# Tuning a nanobody against RWD domain-containing protein 3

The target, RWD domain-containing protein 3: MAEEVRQELSALAAIFCGPNEWEMLSCSETDGAVFRIHTTAEGLVGEDVPLELAFHLPVGYPLCLPGISVTSEHLTRAQCVTAKEKLLGEARKLVSEPMVHELVLWIQQNLRLVLSQPETVSSHEKCTLPESATGDDGPWMTLLRLDHMRARTKYVKAVEKWASELRLTGRLMFMGKLILILLQGDRSNIKEYLILQKTSKVDVDSSGKKCKEKMISVLSETKVQTEHKRFLAFEVKEYSTLEELQKEFGAAGLGELFSECVLGLVK

The starting nanobody: QLQLVESGGGLVQAGGSLRLSCTASGSSVAMGWFRQGPGKEREFVAYINLRRGRTYYADSVKGRFTISRDNAKNTLYLQMNSLKSEDTAVYYCAATNPLDLSSLVWGKGTRVTVSS

The two are predicted to dock like this:
Amino acid sequence: MAEEVRQELSALAAIFCGPNEWEMLSCSETDGAVFRIHTTAEGLVGEDVPLELAFHLPVGYPLCLPGISVTSEHLTRAQCVTAKEKLLGEARKLVSEPMVHELVLWIQQNLRLVLSQPETVSSHEKCTLPESATGDDGPWMTLLRLDHMRARTKYVKAVEKWASELRLTGRLMFMGKLILILLQGDRSNIKEYLILQKTSKVDVDSSGKKCKEKMISVLSETKVQTEHKRFLAFEVKEYSTLEELQKEFGAAGLGELFSECVLGLVK
Amino acid sequence: QLQLVESGGGLVQAGGSLRLSCTASGSSVAMGWFRQGPGKEREFVAYINLRRGRTYYADSVKGRFTISRDNAKNTLYLQMNSLKSEDTAVYYCAATNPLDLSSLVWGKGTRVTVSS
Repeated sequence: MAEEVRQELSALAAIFCGPNEWEMLSCSETDGAVFRIHTTAEGLVGEDVPLELAFHLPVGYPLCLPGISVTSEHLTRAQCVTAKEKLLGEARKLVSEPMVHELVLWIQQNLRLVLSQPETVSSHEKCTLPESATGDDGPWMTLLRLDHMRARTKYVKAVEKWASELRLTGRLMFMGKLILILLQGDRSNIKEYLILQKTSKVDVDSSGKKCKEKMISVLSETKVQTEHKRFLAFEVKEYSTLEELQKEFGAAGLGELFSECVLGLVK
Repeated sequence: QLQLVESGGGLVQAGGSLRLSCTASGSSVAMGWFRQGPGKEREFVAYINLRRGRTYYADSVKGRFTISRDNAKNTLYLQMNSLKSEDTAVYYCAATNPLDLSSLVWGKGTRVTVSS
């Protein structure tokens, strides 16, 4: 990690020094930094709108863009997605320099651009799923492993909800203690999904104590190829044997992915 | 597409110096050096912001390594002084991908070996 990025993180922690304003969620040499900032932005009539901003600074940051997630009880899901997209638009102008504080200042001062936009009418008039990869970047595919799932019913609902809201398709797969998530869709939405997985408190034990940080491994990240099956929905699947799981991957054109990334996890 | 070609790697004794070069086929907003030691993950070494010319270093190399750029030759340099055995690695040139700002363009790497 560059010294200037460490200095940026230290400065952010000092700036957002109130209770629960700053939280470092993970920091490693291999995955970079994941952290959360709780702040307020100016609403349409000058009111304070609480926002939660989550960032992922990958190892190549700031030579490449950060991952960004925006959440708020006071915004619709569509407004949160719009805010993320506008922040990424600003981030593209700032790449090559540490940029997180500038991005936070920008949304604090420019939330009105999100709030004043009308929501699209097509999303509630049509139950037709949009065509994936409508010619922008093409769909991406990511395979994840989770190390555990303690509040399974609640967490499965969250996983399905996040996939639907981010327009991601794929599979949540259980085989014994192995837990895999296969995602297909827009690359920036997959990155936001990963932030949600790392920042979520859904898997809290019965005592109310925060669970240990969930271990999520990215096993593969690649563009969807012609031979790969395009999943049309996000579904939960359970498998009794490794052979059943392998057949599912093979039928989806993912036999090589299984051999390279999954087979070694079983034994 | 932007292409990066490294050169200048080799065998050197501890305390010695090497200079790595990376020639780019086009422009980017930032370029840098990463390295991968035996059995380790790829790690950041240094980068330069080409818009403002600012330089950034990993703590492990600060004061020993210097990144620089010759704009006329479109070439990035890494001057490595006071080399240690832990500096043994394949060194990769990297640049911001002008076609996809979420990713980097990588060179093929050049090997640096620092002996005893």

The site is mostly loops. The target offers an acidic N-terminal stretch (E3, E4), a hydrophobic loop from P62 to L65, a segment carrying V95, S96 and E97, and the basic helical residues R187 and K191.

Numbering runs sequentially along each chain, not by an antibody scheme. Every swap is in the nanobody, and each mutant is compared with the template, meaning the best design so far. All structures and binding outcomes here are predicted rather than measured.

## 1. Y47->D

Predicted affinity falls with Y47->D. The tyrosine lies against target P62 and L63, whereas aspartate keeps only L63 and brings a negative charge near target E4. Lost packing and repulsion probably both contribute, even though binder F34 now reaches L63.

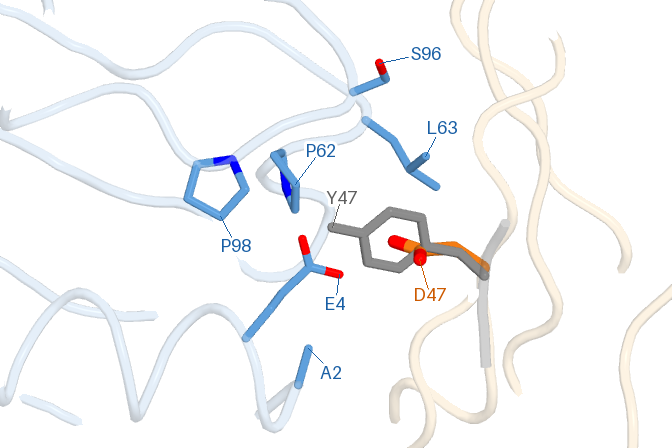
Y47->D near target E4, P62 and L63, with the old side chain gray, the new one orange and target residues blue. Only one of the repeated predictions is pictured each time, with dashes for its possible hydrogen bonds; the description keeps to bonds found in a majority of the models.

## 2. V29->Y/R52->Y/T96->I

V29->Y/R52->Y/T96->I is expected to be a far weaker binder. In the template, R52 forms a salt bridge with target E97, T96 hydrogen-bonds to the backbone of target L63, and V29 grazes target V95 and S96. The new side chains cannot make those two polar links, but the mutant cannot be placed reliably, so the cause stays open.

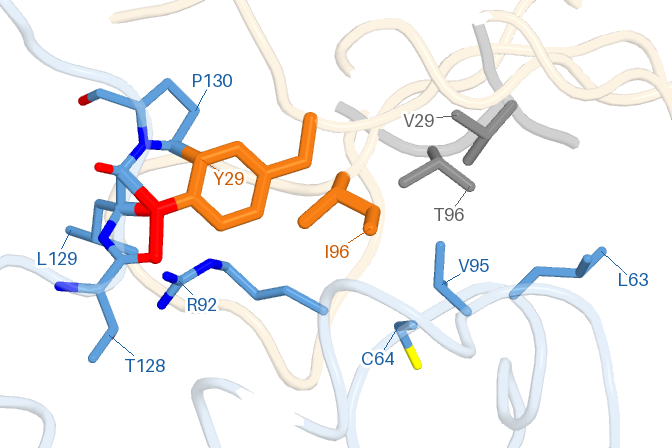
T96->I and V29->Y, with target L63, C64, R92 and V95.

## 3. V29->N/Y47->M/S102->V

The modelled interaction gets much weaker with V29->N/Y47->M/S102->V, and no trustworthy complex emerges. Binder V29 and S102 make only glancing contact in the template, so losing the Y47 ring from target P62 and L63 is the natural suspect, though the swaps cannot be separated.

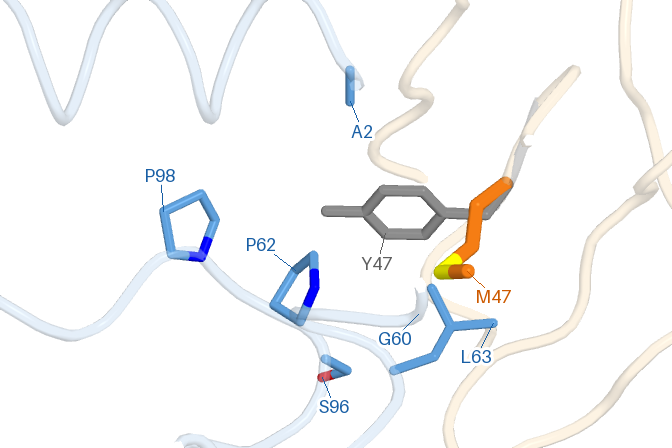
Y47->M, laid onto the template's pose, beside target P62 and L63.

## 4. S103->R

S103->R leaves predicted affinity about where it was, and the swap is not kept. Serine hardly reaches target C64 and R187, while arginine lies against R187. The added packing may be offset by pairing two positive charges. Elsewhere, binder V29 gains target V95 and binder F34 loses target G60.

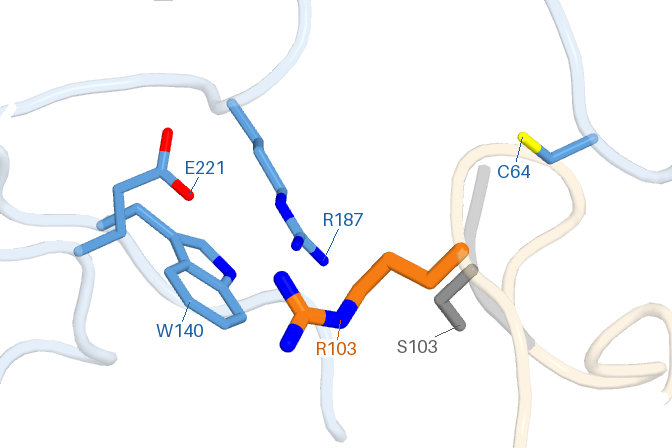
S103->R, with target C64, W140 and R187.

## 5. S102->K

With S102->K, predicted affinity decreases. Lysine rests on target L65, which serine only brushes, but the salt bridge from binder D100 to target R187 disappears. That loss may outweigh the new contact, and a positive charge may sit poorly near target K191.

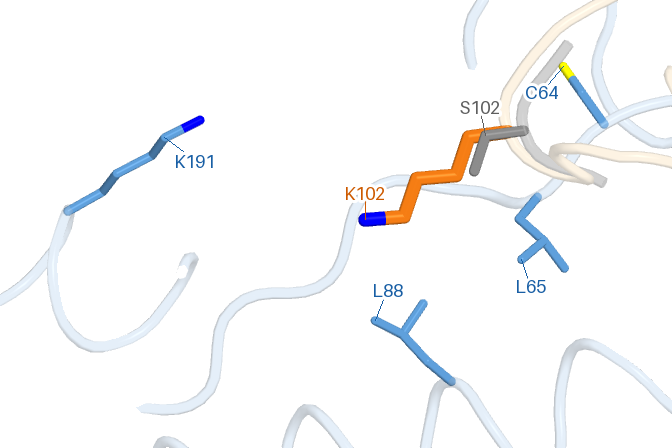
S102->K among target C64, L65 and K191.

## 6. N49->R/R51->Y/S102->R

Predicted affinity falls sharply for N49->R/R51->Y/S102->R. In the template, N49 hydrogen-bonds to target S96 and E97, R51 bonds to the backbone of target V95, and S102 is peripheral. Disrupting that polar network is a plausible cause, but there is no dependable pose to check it against.

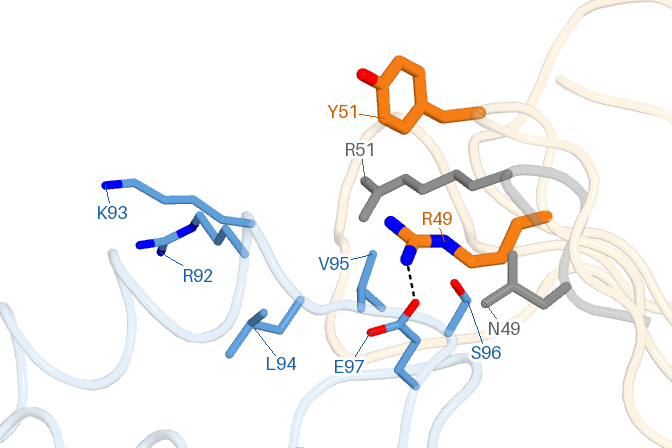
N49->R and R51->Y along target V95, S96 and E97.

## 7. D100->N

D100->N weakens the modelled interaction. Asparagine is nearly the same size but neutral, and the salt bridge to target R187 gives way to faint contact with target D136 and R187. As mutant 5 also suggests, this template seems to benefit from that charge pair.

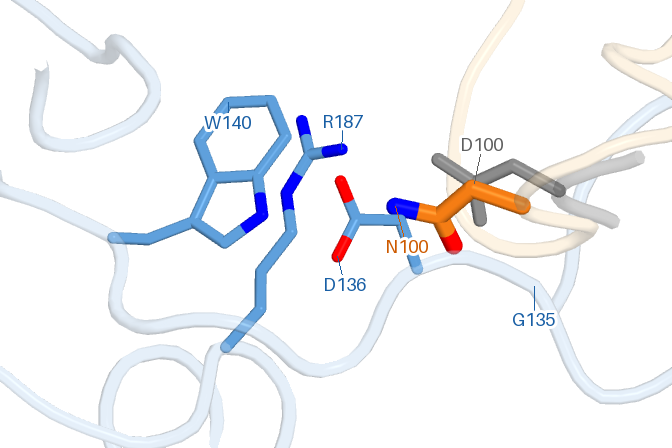
D100->N near target D136, W140 and R187.

## 8. Y56->E/T96->P/S103->Y

Predicted affinity rises greatly with Y56->E/T96->P/S103->Y, which becomes the template. Where Y56 simply leans on target E4, E56 contacts A2 and E4 and hydrogen-bonds to the backbone of E3 and E4. A carboxylate suits exposed backbone amides at the start of a helix, which may compensate for the like charge of E4.

P96 gives up threonine's hydrogen bond but stays against target L63. Y103 both lies along target R187 and hydrogen-bonds to it. Nearby, binder Y47 gains target A2 and a hydrogen bond to E4, and binder R54 forms a salt bridge with E4, while binder K62 loses its bridge to E3. No single swap can take the credit.

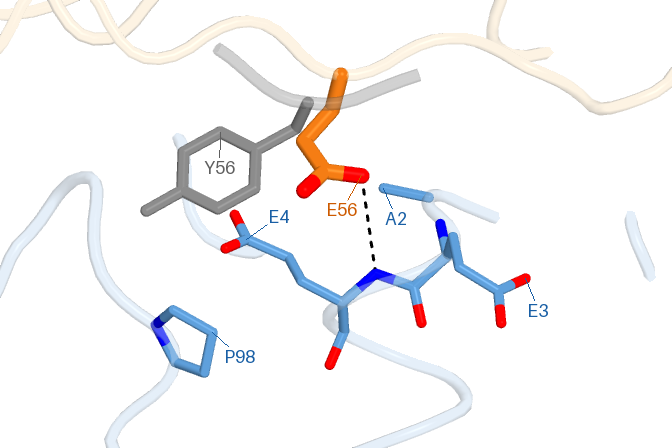
Y56->E beside target A2, E3 and E4.

## 9. A30->V/G32->D/Y47->T

Against the new template, A30->V/G32->D/Y47->T is expected to bind far more weakly, and its placement is uncertain. Threonine is unlikely to span target A2, E4, P62 and L63 as Y47 does. Binder A30 and G32 sit at the edge of target L63, so added bulk or charge there could also hurt.

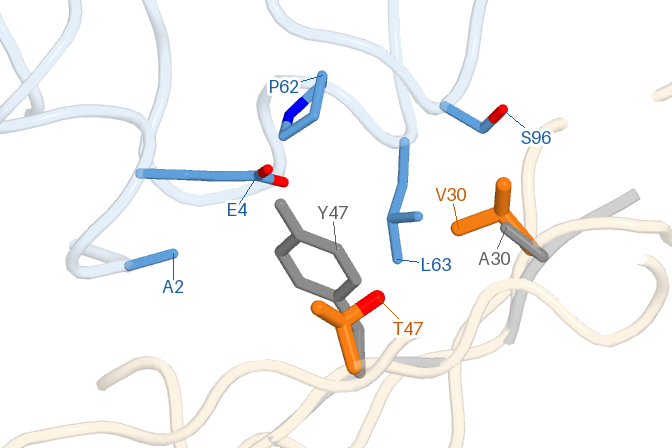
Y47->T and A30->V, laid onto the template's pose, with target E4, P62, L63 and S96.

## 10. R51->Y/S102->D/Y103->E

R51->Y/S102->D/Y103->E lowers predicted affinity. Y51 loses arginine's light touch on target V95 and S96, D102 meets target K191, and E103 trades tyrosine's hydrogen bond to target R187 for a salt bridge. The acids look well matched to this basic patch, so the contacts do not readily explain the decline.

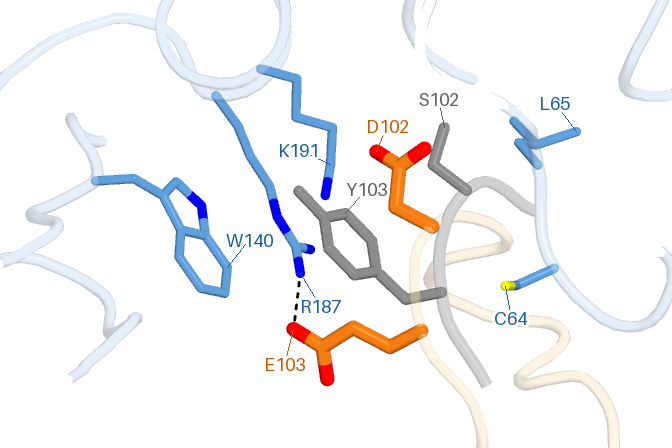
Y103->E and S102->D, with target R187 and K191.

## 11. E56->Y/L99->S/Y103->D

The modelled interaction gets weaker with E56->Y/L99->S/Y103->D. Restoring Y56 removes the hydrogen bonds to the target's E3 and E4 backbone, and binder Y47 lets go of A2 and E4. D103 forms a salt bridge with target R187 but lacks the ring's packing, while position 99 has little contact either way. The losses at 56 and 103 are both plausible causes.

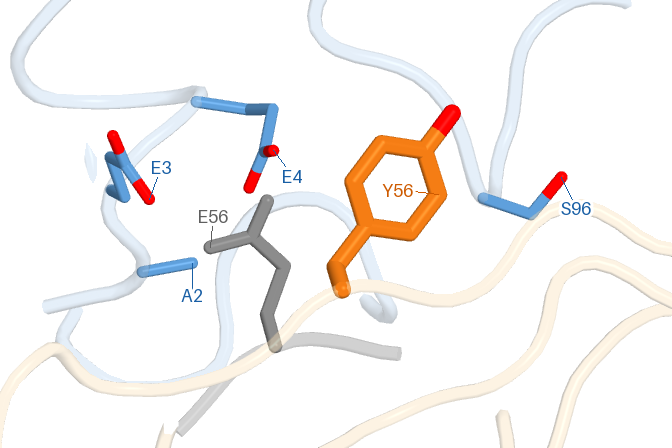
E56->Y next to target A2, E3 and E4.

## 12. E56->Y/D100->N/L101->P

Predicted affinity decreases for E56->Y/D100->N/L101->P. P101 preserves leucine's backbone hydrogen bond to target L65 and its packing on L65 and R92, adding V95. D100 has no stable partner in this template, and N100 touches target T134. Suspicion therefore falls on Y56, which again forfeits the backbone bonds, though it is not tested alone. The bridge from binder R54 to target E4 also goes.

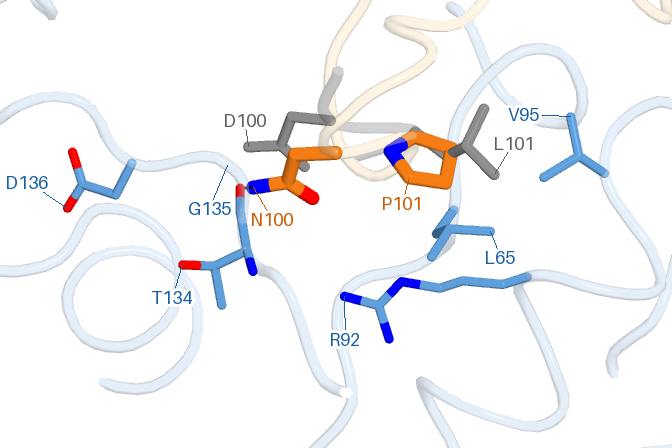
L101->P and D100->N, with target L65, R92, V95 and T134.

## 13. P96->F

P96->F alone makes predicted affinity fall steeply. Proline sits against target L63, and with phenylalanine no convincing complex forms. Since threonine and proline both fit here, the large ring probably lacks room.

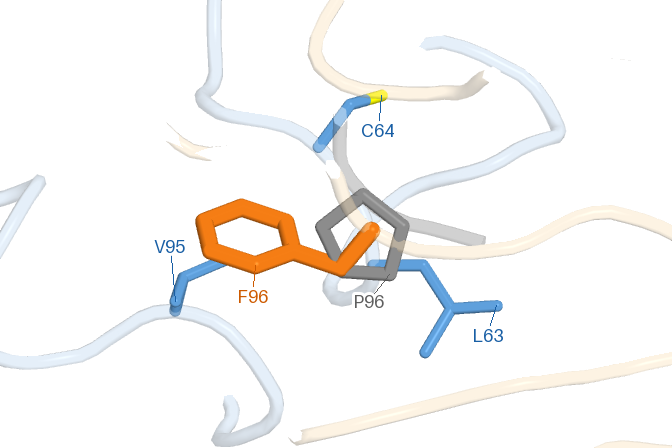
P96->F, laid onto the template's pose, near target L63, C64 and V95.

## 14. N49->S

The modelled interaction is essentially unchanged by N49->S, so the template stays. Asparagine hydrogen-bonds to target S96, its backbone, and E97. Serine keeps just one bond to S96, but binder R54 picks up the S96 backbone, which may make up the difference.

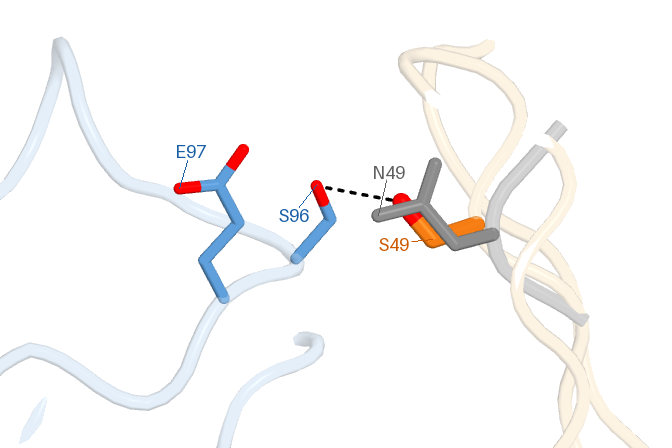
N49->S beside target S96 and E97.

## 15. R54->Y

R54->Y is expected to be a stronger binder and is carried forward. Arginine forms salt bridges with target E4 and E97, whereas tyrosine lies against E4 and hydrogen-bonds to it. Binder N49 also loses its bond to E97. A rigid ring fitted to E4 may be worth more than charge pairs made by a flexible side chain.

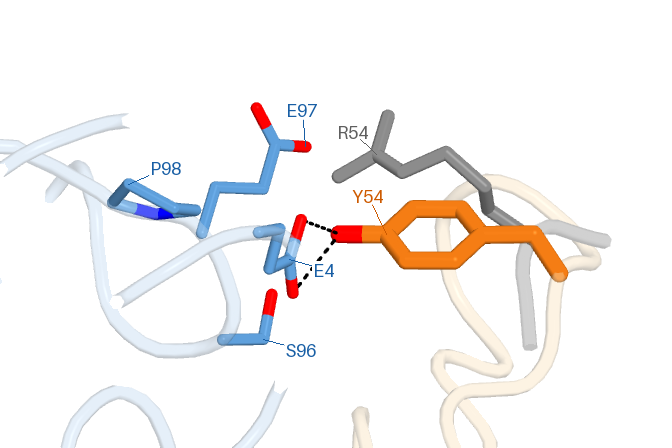
R54->Y among target E4, S96, E97 and P98.

## The best design and what the target wants

The best design carries Y56->E/T96->P/S103->Y plus R54->Y. Its predicted affinity is far above that of the starting nanobody, and its interface is modelled with confidence.

Its sequence: QLQLVESGGGLVQAGGSLRLSCTASGSSVAMGWFRQGPGKEREFVAYINLRRGYTEYADSVKGRFTISRDNAKNTLYLQMNSLKSEDTAVYYCAAPNPLDLSYLVWGKGTRVTVSS

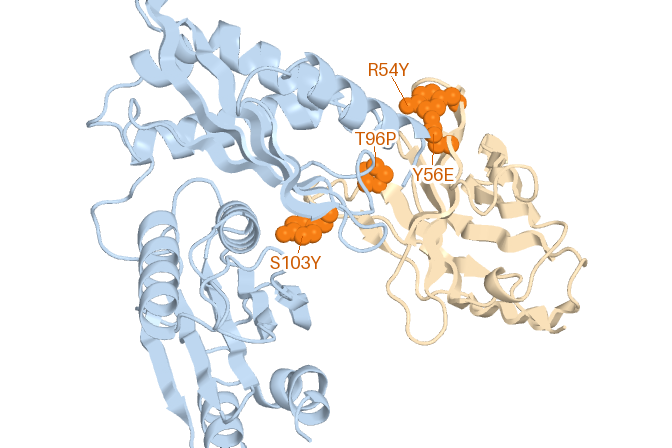
The whole final complex, with the target pale blue, the binder pale orange and side chains that differ from the start as orange spheres.

At the target's N-terminus, the predictions favor binder tyrosines at 47 and 54, both hydrogen-bonded to E4, and a glutamate at 56 that engages the backbone. Over the target's P62 to L65 loop, they favor nonpolar cover from binder Y47, L101 and L104, with a compact residue such as proline at 96. Against target R187, the favored design has tyrosine at 103, although the benefit of 56, 96 and 103 is shown only as a set. Binder 49, 51 and 52 supply polar contacts to target V95 through E97, with asparagine or serine acceptable at 49.

The predictions argue against giving up the ring at 47, or placing a bulky ring at 96 or lysine at 102. They also caution against designing by charge alone. Binder D100 appears to help through a salt bridge in the starting design, yet both mutants with an acid at 103 fare worse, and position 54 does better with a packed, hydrogen-bonding tyrosine than with two salt bridges.